# Designing a nanobody against adenylyl-sulfate kinase

The target is adenylyl-sulfate kinase from Pseudomonadota: MTQPEALTWWITGLPSSGKTTLAQSLAKALRERGEAACIIDGDELRAGLCHDLGFDVLSRAENVRRAANMARMLNANAIHAIVAMVSPSAHAREAANAIIGVERCREIHLSTPLSVCEARDAKGLYARARNEHTMQMTGVQAAYEIPLTPALRIDTSQIDPNLAVQQMLLTA

The starting nanobody, numbered sequentially along its chain: QVQLVESGGGLVQAGGSLRLSCAASGSTIRDYATGWYRQAPGKQRELVAAIFRNGKLNYADSVKGRFTLSRDNAKNTVYLQMNSLKPEDTAVYYCNVIENNQYWGQGTQVTVSS

Folding the sequences together gives this model.
């Protein structure tokens, strides 16, 4: 019987739902346990590996596909992957799960309400999206497809970040 | 659907013991992360003890050596044996199961008097 040693936590949710913060906290917690972990952050991908990709449907799917293949390679090398991406398409997330492997992937849905995300507006993205008609921001101009069967659902407005990380670790 | 019912709480003297039970219905919990959390008045809910999805056990530092988590698969029930209880263990204790969604019980009060 084969048991997976390295896992991928795929954190999906609206902009400003807390994905990056929880990814960083989870990575810290794993490293404190002596386990190797690597964060695959959507903004960092777009600044480098995915600099050629826009925000249209095909580009978002390709961004997710590249992230999933990175996660698969990390897992094959005994490194946990922590993906922090809006990843709004349910179909693209299902394809990512298949690339990584169902036994290794833990889909984490941050269900933080849009109103809370808008109030946070950590990067000013919601304010800019309302003023820029060409911007396709998820939650304002573009749809977000809610995961139906995530491994864990967290509303970051209702749970202490440390408890949220502990619950993510429990999905291992 | 999935329902969790906690029992076994009550009033106990410091140094005493209690055994909490969490009976699950609507799903078989043996393959899911299951655990006990507690919330004292004015405090945030905290993890006390849990079984990871992979079957490993985890305890908060404050309860290690005093509390023991166990599971009876035939009864679909998770237990928390609490020994050497202290007044600071006073809280509402909640059972949690992480399946597709999170499921919580209604809580059981534990009060430890000096």
């Amino acid at each position: 019987m084969t048991q997976p040693e390295a896992l991928t936590w795929w954190i999906t949710g609206l902009p400003s739902s807390g994905k990056t913060t929880l990814a960083q906290s989870l990575a810290k917690a794993l490293r404190e346990r002596g386990e190797a972990a690597c964060i695959i952050d959507g903004d960092e991908l777009r600044a480098g590996l995915c600099h050629d990709l826009g925000f249209d449907v095909l580009s978002r799917a390709e961004n997710v596909r590249r992230a999933a293949n990175m996660a698969r390679m990390l897992n094959a090398n005994a490194i946990h992957a922590i993906v922090a991406m809006v990843s709004p398409s349910a179909h693209a997330r299902e394809a990512a799960n298949a690339i990584i492997g169902v036994e290794r992937c833990r889909e984490i849905h941050l269900s933080t309400p849009l109103s809370v995300c808008e109030a946070r507006d950590a990067k000013g993205l919601y304010a800019r999206a309302r003023n820029e008609h060409t911007m396709q921001m998820t939650g304002v101009q573009a749809a977000y497809e809610i995961p139906l069967t995530p491994a864990l659902r967290i509303d970051t407005s209702q749970i202490d970040p440390n408890l949220a990380v502990q619950q993510m670790l429990l999905t291992a | 659907q999935v329902q969790l019912v906690e029992s076994g709480g009550g009033l106990v003297q410091a140094g005493g013991s209690l055994r909490l039970s969490c009976a699950a219905s609507g799903s078989t919990i043996r393959d899911y992360a299951t655990g006990w959390y507690r919330q004292a008045p004015g405090k945030q809910r905290e993890l006390v003890a849990a079984i990871f999805r992979n079957g490993k056990l985890n305890y908060a530092d404050s309860v290690k050596g005093r509390f023991t988590l166990s599971r009876d698969n035939a009864k679909n029930t998770v237990y928390l044996q609490m020994n050497s209880l202290k007044p600071e263990d006073t809280a509402v204790y909640y059972c949690n199961v992480i399946e597709n969604n999170q499921y919580w019980g209604q809580g059981t009060q534990v009060t430890v008097s000096s």

All structures and binding outcomes here are computed predictions, and none has been measured.

## 1. F52→L, I98→T and N100→Q

Do F52→L in the binder's CDR2 and I98→T and N100→Q in its CDR3 leave predicted binding unchanged? No, it falls sharply.

In the starting design, F52 rests against target L169 and L170, I98 against target L152 and Q167, and N100 against target T149. The variant has no reliable modelled placement, so its contacts are unknown. Shrinking two hydrophobic side chains could be costly, but no single substitution can be blamed. The starting design stays.

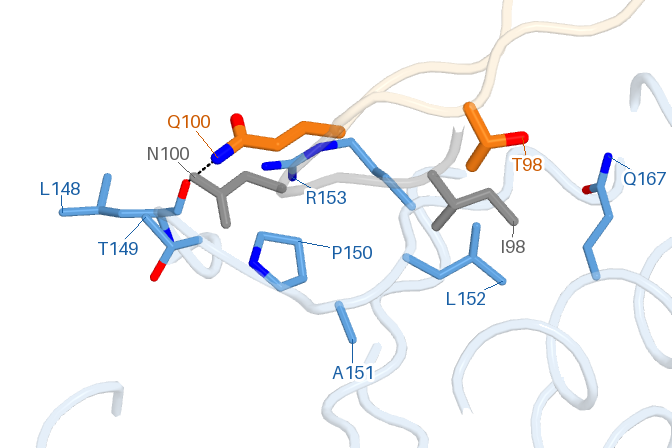
I98→T and N100→Q near target T149, L152 and Q167, with old side chains in gray, new ones in orange and target residues in blue. These views use one predicted model apiece and draw its polar contacts as dashes; the discussion ignores those that don't recur across predictions.

## 2. R53→H

If you try R53→H in CDR2, what would you expect for binding? A large predicted decline.

Binder R53 touches target T171 and forms a backbone-to-backbone hydrogen bond with target L170. It also sits near the like charge of target R106. Histidine might be expected to ease that repulsion, yet the variant finds no dependable position on the target. The contacts do not explain why, and R53 stays.

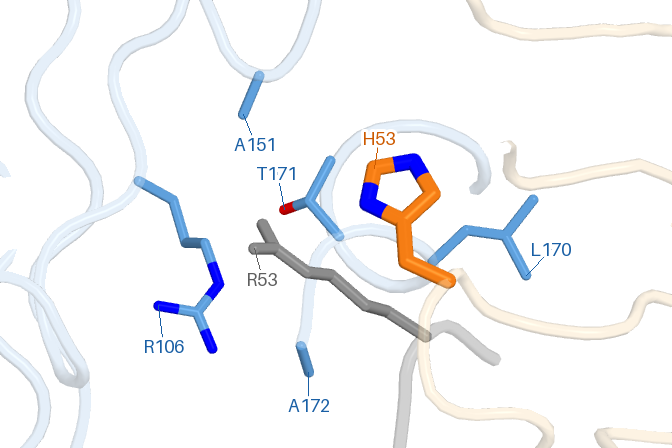
R53→H beside target R106, L170 and T171.

## 3. F52→T

Is F52→T predicted to make the binder stickier toward the target? Yes, it is likely stickier.

The CDR2 phenylalanine lies against both L169 and L170 on a target helix, whereas threonine keeps only the L170 contact. An aromatic ring seems a natural partner for leucines, but a compact side chain may let the loop settle more comfortably against the helix. F52→T is carried forward.

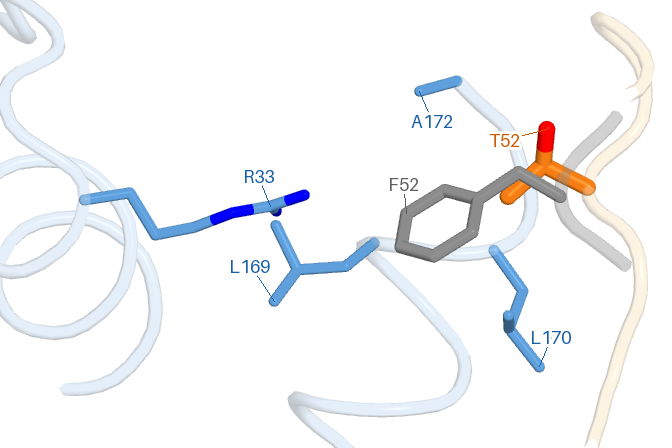
F52→T next to target L169 and L170.

## 4. R53→F

Would the R53→F variant be preferred over the best design so far for engaging the target? No, neither is predicted to bind better.

Phenylalanine removes the like-charge pairing with target R106. It keeps the contacts with target T171 and the L170 backbone, and adds contact with target A151 and a backbone hydrogen bond to target A172. Elsewhere, binder T52 bonds to the target's A172 backbone, binder N54 bonds to target R106, and binder I98 reaches target L170.

These extra contacts bring no net gain, so R53 stays. Arginine is evidently not essential here, though it remains unclear why histidine fares so much worse in the earlier design.

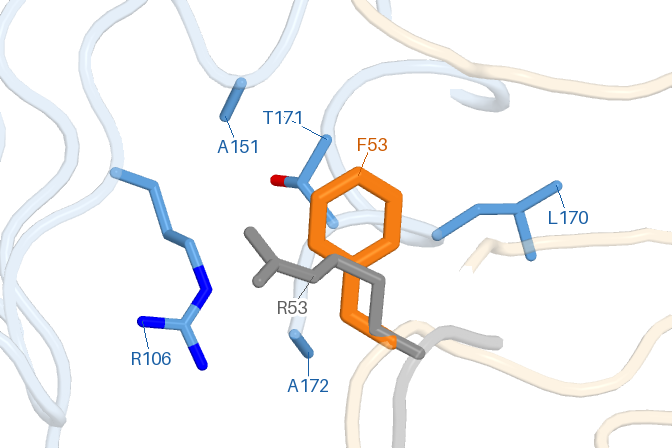
R53→F among target R106, A151, T171 and A172.

## 5. N54→L

How does the N54→L variant stack up against the best design so far on predicted binding? It is roughly level.

In CDR2, N54 lies against A172, the last residue of the target chain, and their backbones share a hydrogen bond. Leucine only grazes A172. Losing the bond costs little, which suggests that this edge of the interface is forgiving. N54 is retained.

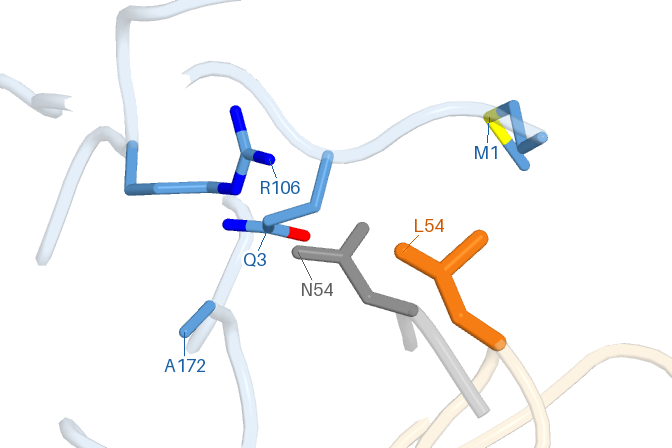
N54→L near target R106 and A172.

## 6. K56→Y

Does K56→Y in CDR2 leave predicted binding unchanged? Yes, essentially unchanged.

Neither lysine nor tyrosine makes a lasting contact with the target. Trading a positive charge for an aromatic ring probably matters little when neither has a partner. K56 stays.

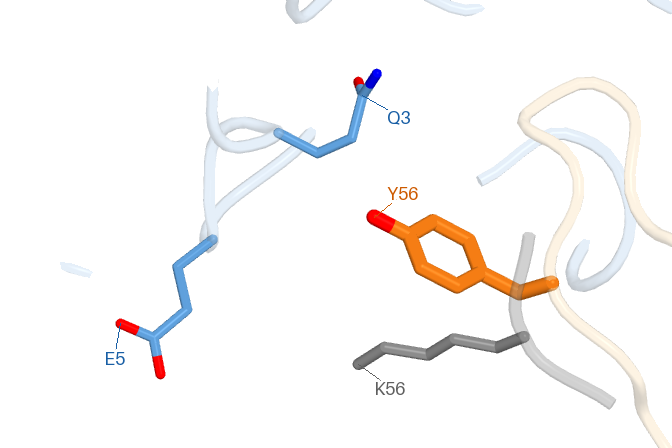
K56→Y with target Q3 and E5.

## 7. I98→F

What would you anticipate for binding with I98→F in CDR3? A steep predicted drop.

Binder I98 touches both L152 on a target strand and Q167 on a target helix. With phenylalanine, no credible complex emerges. The ring is hydrophobic too, but it may be too large or the wrong shape for the space between strand and helix. I98 is kept.

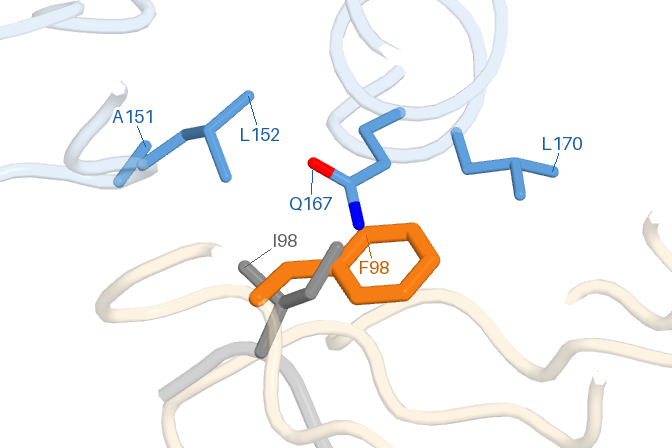
I98→F near target L152, Q167 and L170.

## 8. A50→G

Is A50→G in CDR2 likely to give a stickier binder? Yes, predicted binding improves.

The alanine presses against target L170, while glycine only brushes it. Meanwhile, binder framework residue L47 gains contact with target L170 and a hydrogen bond from its backbone to target Q166. Removing the methyl group plausibly lets the helix lie closer to the framework, so a substitution can help through its neighbours. A50→G is carried forward.

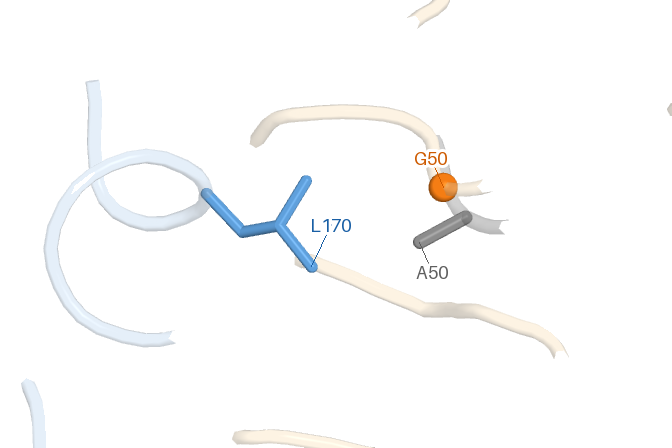
A50→G facing target L170.

## 9. N100→G

Would the N100→G variant be preferred over the best design so far? Yes, it is predicted to bind better.

By this stage, N100 in CDR3 touches target T149, hydrogen-bonds to the backbone of target P150, and pairs backbone to backbone with target R153. Glycine keeps only the R153 pairing. It can adopt backbone angles that are difficult for other residues, which may let CDR3 meet the target strand with less strain. N100→G is carried forward.

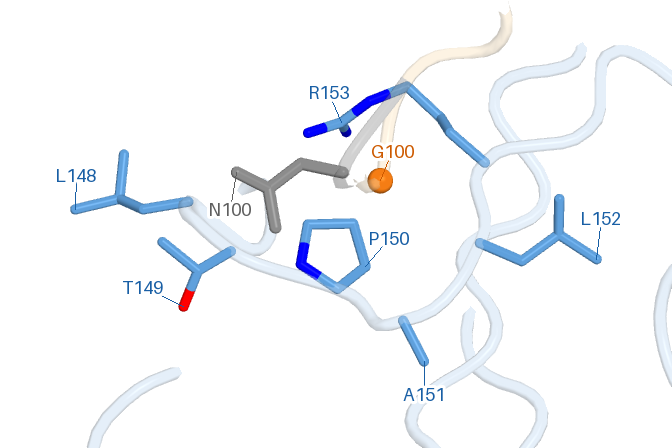
N100→G alongside target T149, P150 and R153.

## 10. N96→S, I98→V and G100→A

How does a variant with N96→S, I98→V and G100→A, all in CDR3, compare with the best design so far? Its predicted binding is far behind.

Beforehand, N96 lightly touches target Q167, I98 sits against target L152 and Q167, and G100 bonds to the target's R153 backbone. Afterwards, the binder cannot be placed with any certainty. Valine may underfill the isoleucine's space, and alanine may restrict the loop, but the effects cannot be separated. None of the three is kept.

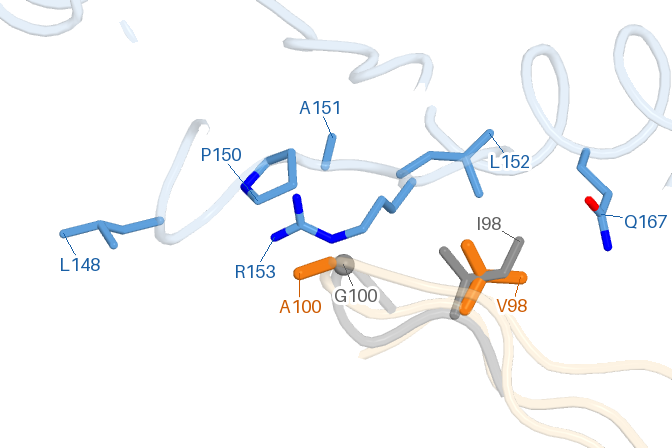
I98→V and G100→A, overlaid on the earlier design's pose, near target L152, R153 and Q167.

## 11. G50→F

Does G50→F in CDR2 leave predicted binding where it is? No, it goes down a long way.

Binder G50 makes only glancing contact with target L170, and the phenylalanine variant has no trustworthy modelled fit. Glycine, alanine and phenylalanine together suggest that smaller is better here. A ring probably takes up room that target L170 needs, so G50 stays.

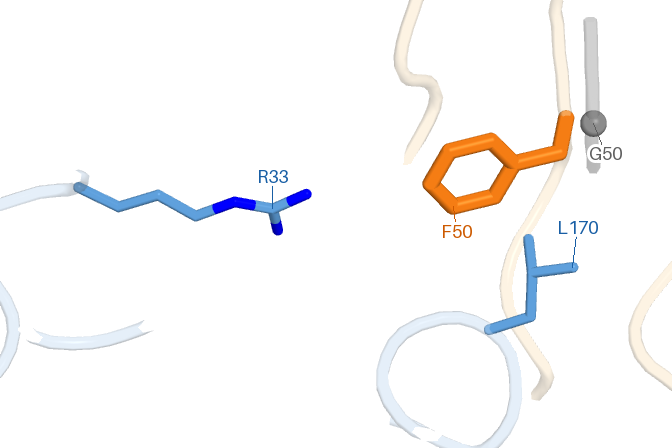
G50→F near target R33 and L170.

## 12. K56→R, I98→L and Q102→K

If you combine K56→R in CDR2 with I98→L and Q102→K in CDR3, what would you expect for binding? A large predicted loss.

Binder K56 has no stable partner, and I98 contacts target L152 and Q167. Binder Q102 lies against target L152 and hydrogen-bonds to target Q167 and the R153 backbone. The variant's position on the target is too uncertain to reveal new contacts.

Leucine branches differently from isoleucine, and lysine cannot accept hydrogen bonds as glutamine does. Either could matter, but neither is tested alone. All three substitutions are dropped.

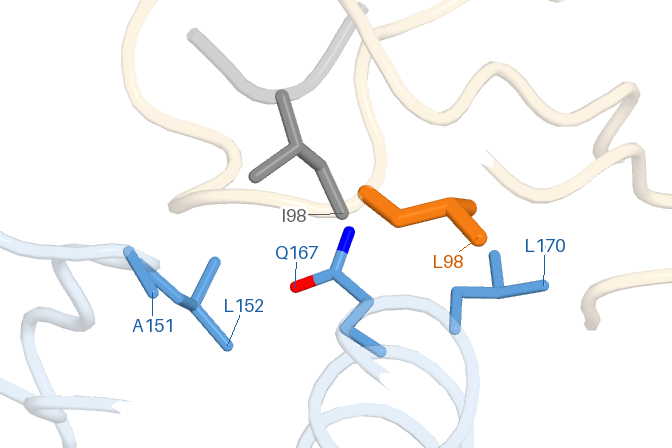
I98→L, overlaid on the earlier design's pose, near target L152, Q167 and L170.

## 13. T34→S

Is T34→S in CDR1 expected to make the binder stickier? No, predicted binding is about the same.

Threonine has no persistent target contact, and serine merely skims target L170. Keeping the hydroxyl while removing a methyl group seems to matter little at such a marginal position. T34 stays.

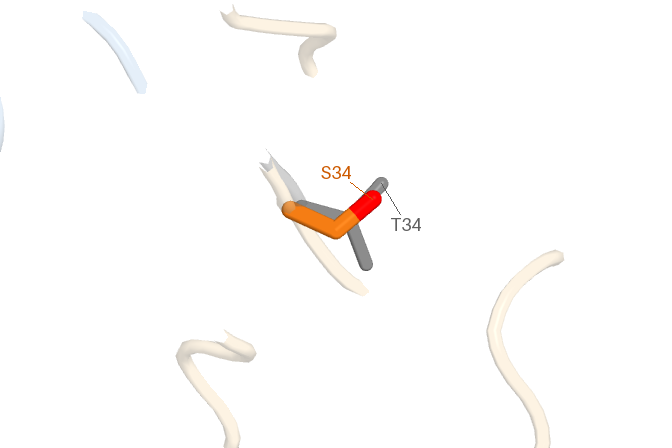
T34→S, with no target residue close enough to be drawn.

## 14. N54→S, N58→T and Q102→N

Would a variant with N54→S and N58→T in CDR2 and Q102→N in CDR3 be preferred over the best design so far? Yes, it is predicted to engage the target better.

By now, binder N54 only grazes target A172, whereas serine bonds to the A172 backbone through both its own backbone and its side chain. Binder N58 lightly touches target L170, and threonine brushes target R33 as well. The shorter N102 keeps the hydrogen bond to target Q167 but gives up the contacts with target L152 and R153.

Elsewhere, binder R53 regains its backbone bond with target L170 and its contact with target T171, and binder N96 gains a hydrogen bond to target Q167. Shorter polar side chains may seat the loops more closely, though no substitution can take the credit alone. All three are carried forward.

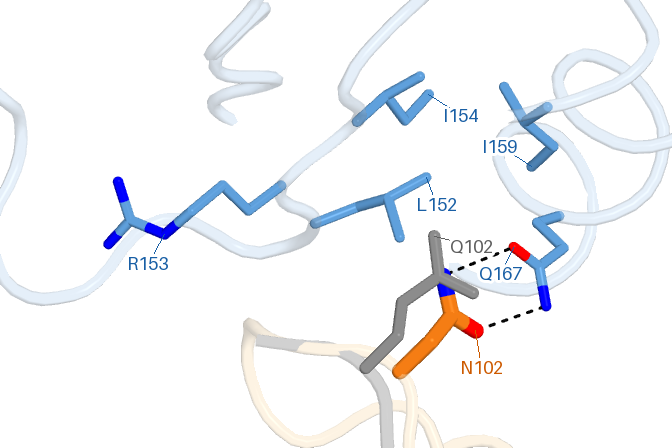
Q102→N near target L152, R153 and Q167.

## 15. N96→Q

How does the N96→Q variant measure up to the best design so far on predicted binding? It is behind.

In CDR3, N96 hydrogen-bonds to target Q167, while the longer glutamine just rests against it. Binder framework residue Y37 also loses its hydrogen bond and its close contact with Q167. Binder I98 gains contact with target L170, but binder K56 comes near the like charge of target R33. The extra methylene probably upsets the hydrogen bonds around Q167, so N96 stays.

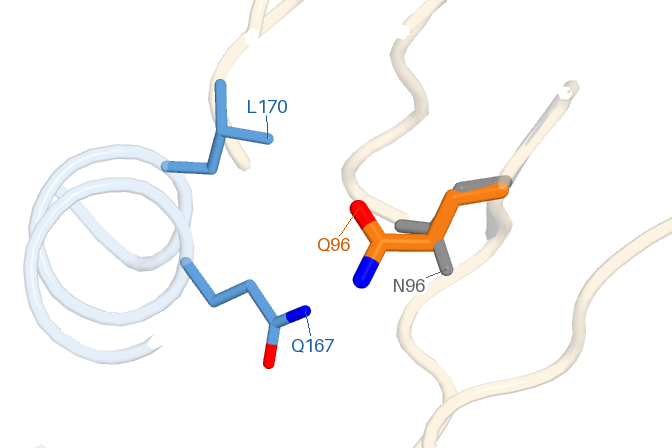
N96→Q beside target Q167 and L170.

## What this target wants from a binder

The best design overall is variant 14, which carries A50→G, F52→T, N54→S, N58→T, N100→G and Q102→N. It has a confidently modelled interface and is predicted to bind far better than the starting design.

Its sequence is: QVQLVESGGGLVQAGGSLRLSCAASGSTIRDYATGWYRQAPGKQRELVAGITRSGKLTYADSVKGRFTLSRDNAKNTVYLQMNSLKPEDTAVYYCNVIEGNNYWGQGTQVTVSS

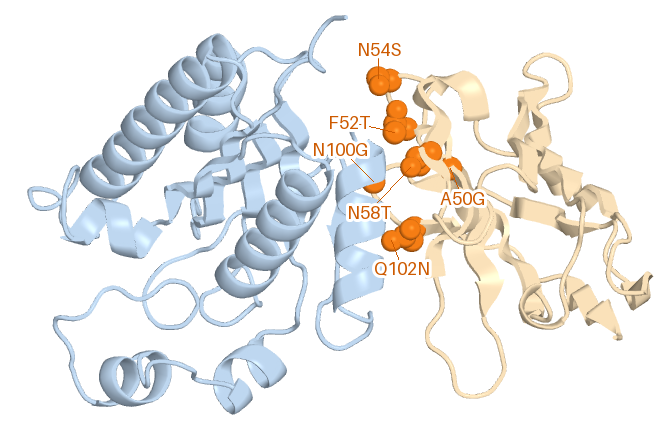
The final complex, with the target in pale blue, the binder in pale orange and side chains that differ from the start as orange spheres.

The predictions favor a binder that leaves room for the target's last helix. Target L170 is cradled by binder A33, L47 and T52, with glycine preferred at binder position 50 and threonine preferred to phenylalanine at 52. Framework residues support the fit: binder Y37 and R45 meet target L163, Q44 meets target D160, and L47 meets target Q166.

Around target Q167, the predictions favor hydrogen-bonding partners of the right length, supplied by binder Y37, N96 and N102. Isoleucine appears to suit binder position 98, between target L152 and Q167. Every variant that replaces it fares far worse, although only phenylalanine is tested alone.

Backbone contacts hold the edges. Binder G100 pairs with the backbone of target R153, which also hydrogen-bonds to binder N101. Binder R53 and S54 bond to the backbone at the target's chain end. The single substitutions tried at binder positions 34, 54 and 56 change little.

The predictions argue against phenylalanine at binder positions 50 and 98, histidine at 53 and glutamine at 96. Overall, they favor compact side chains and well-placed hydrogen bonds over added bulk.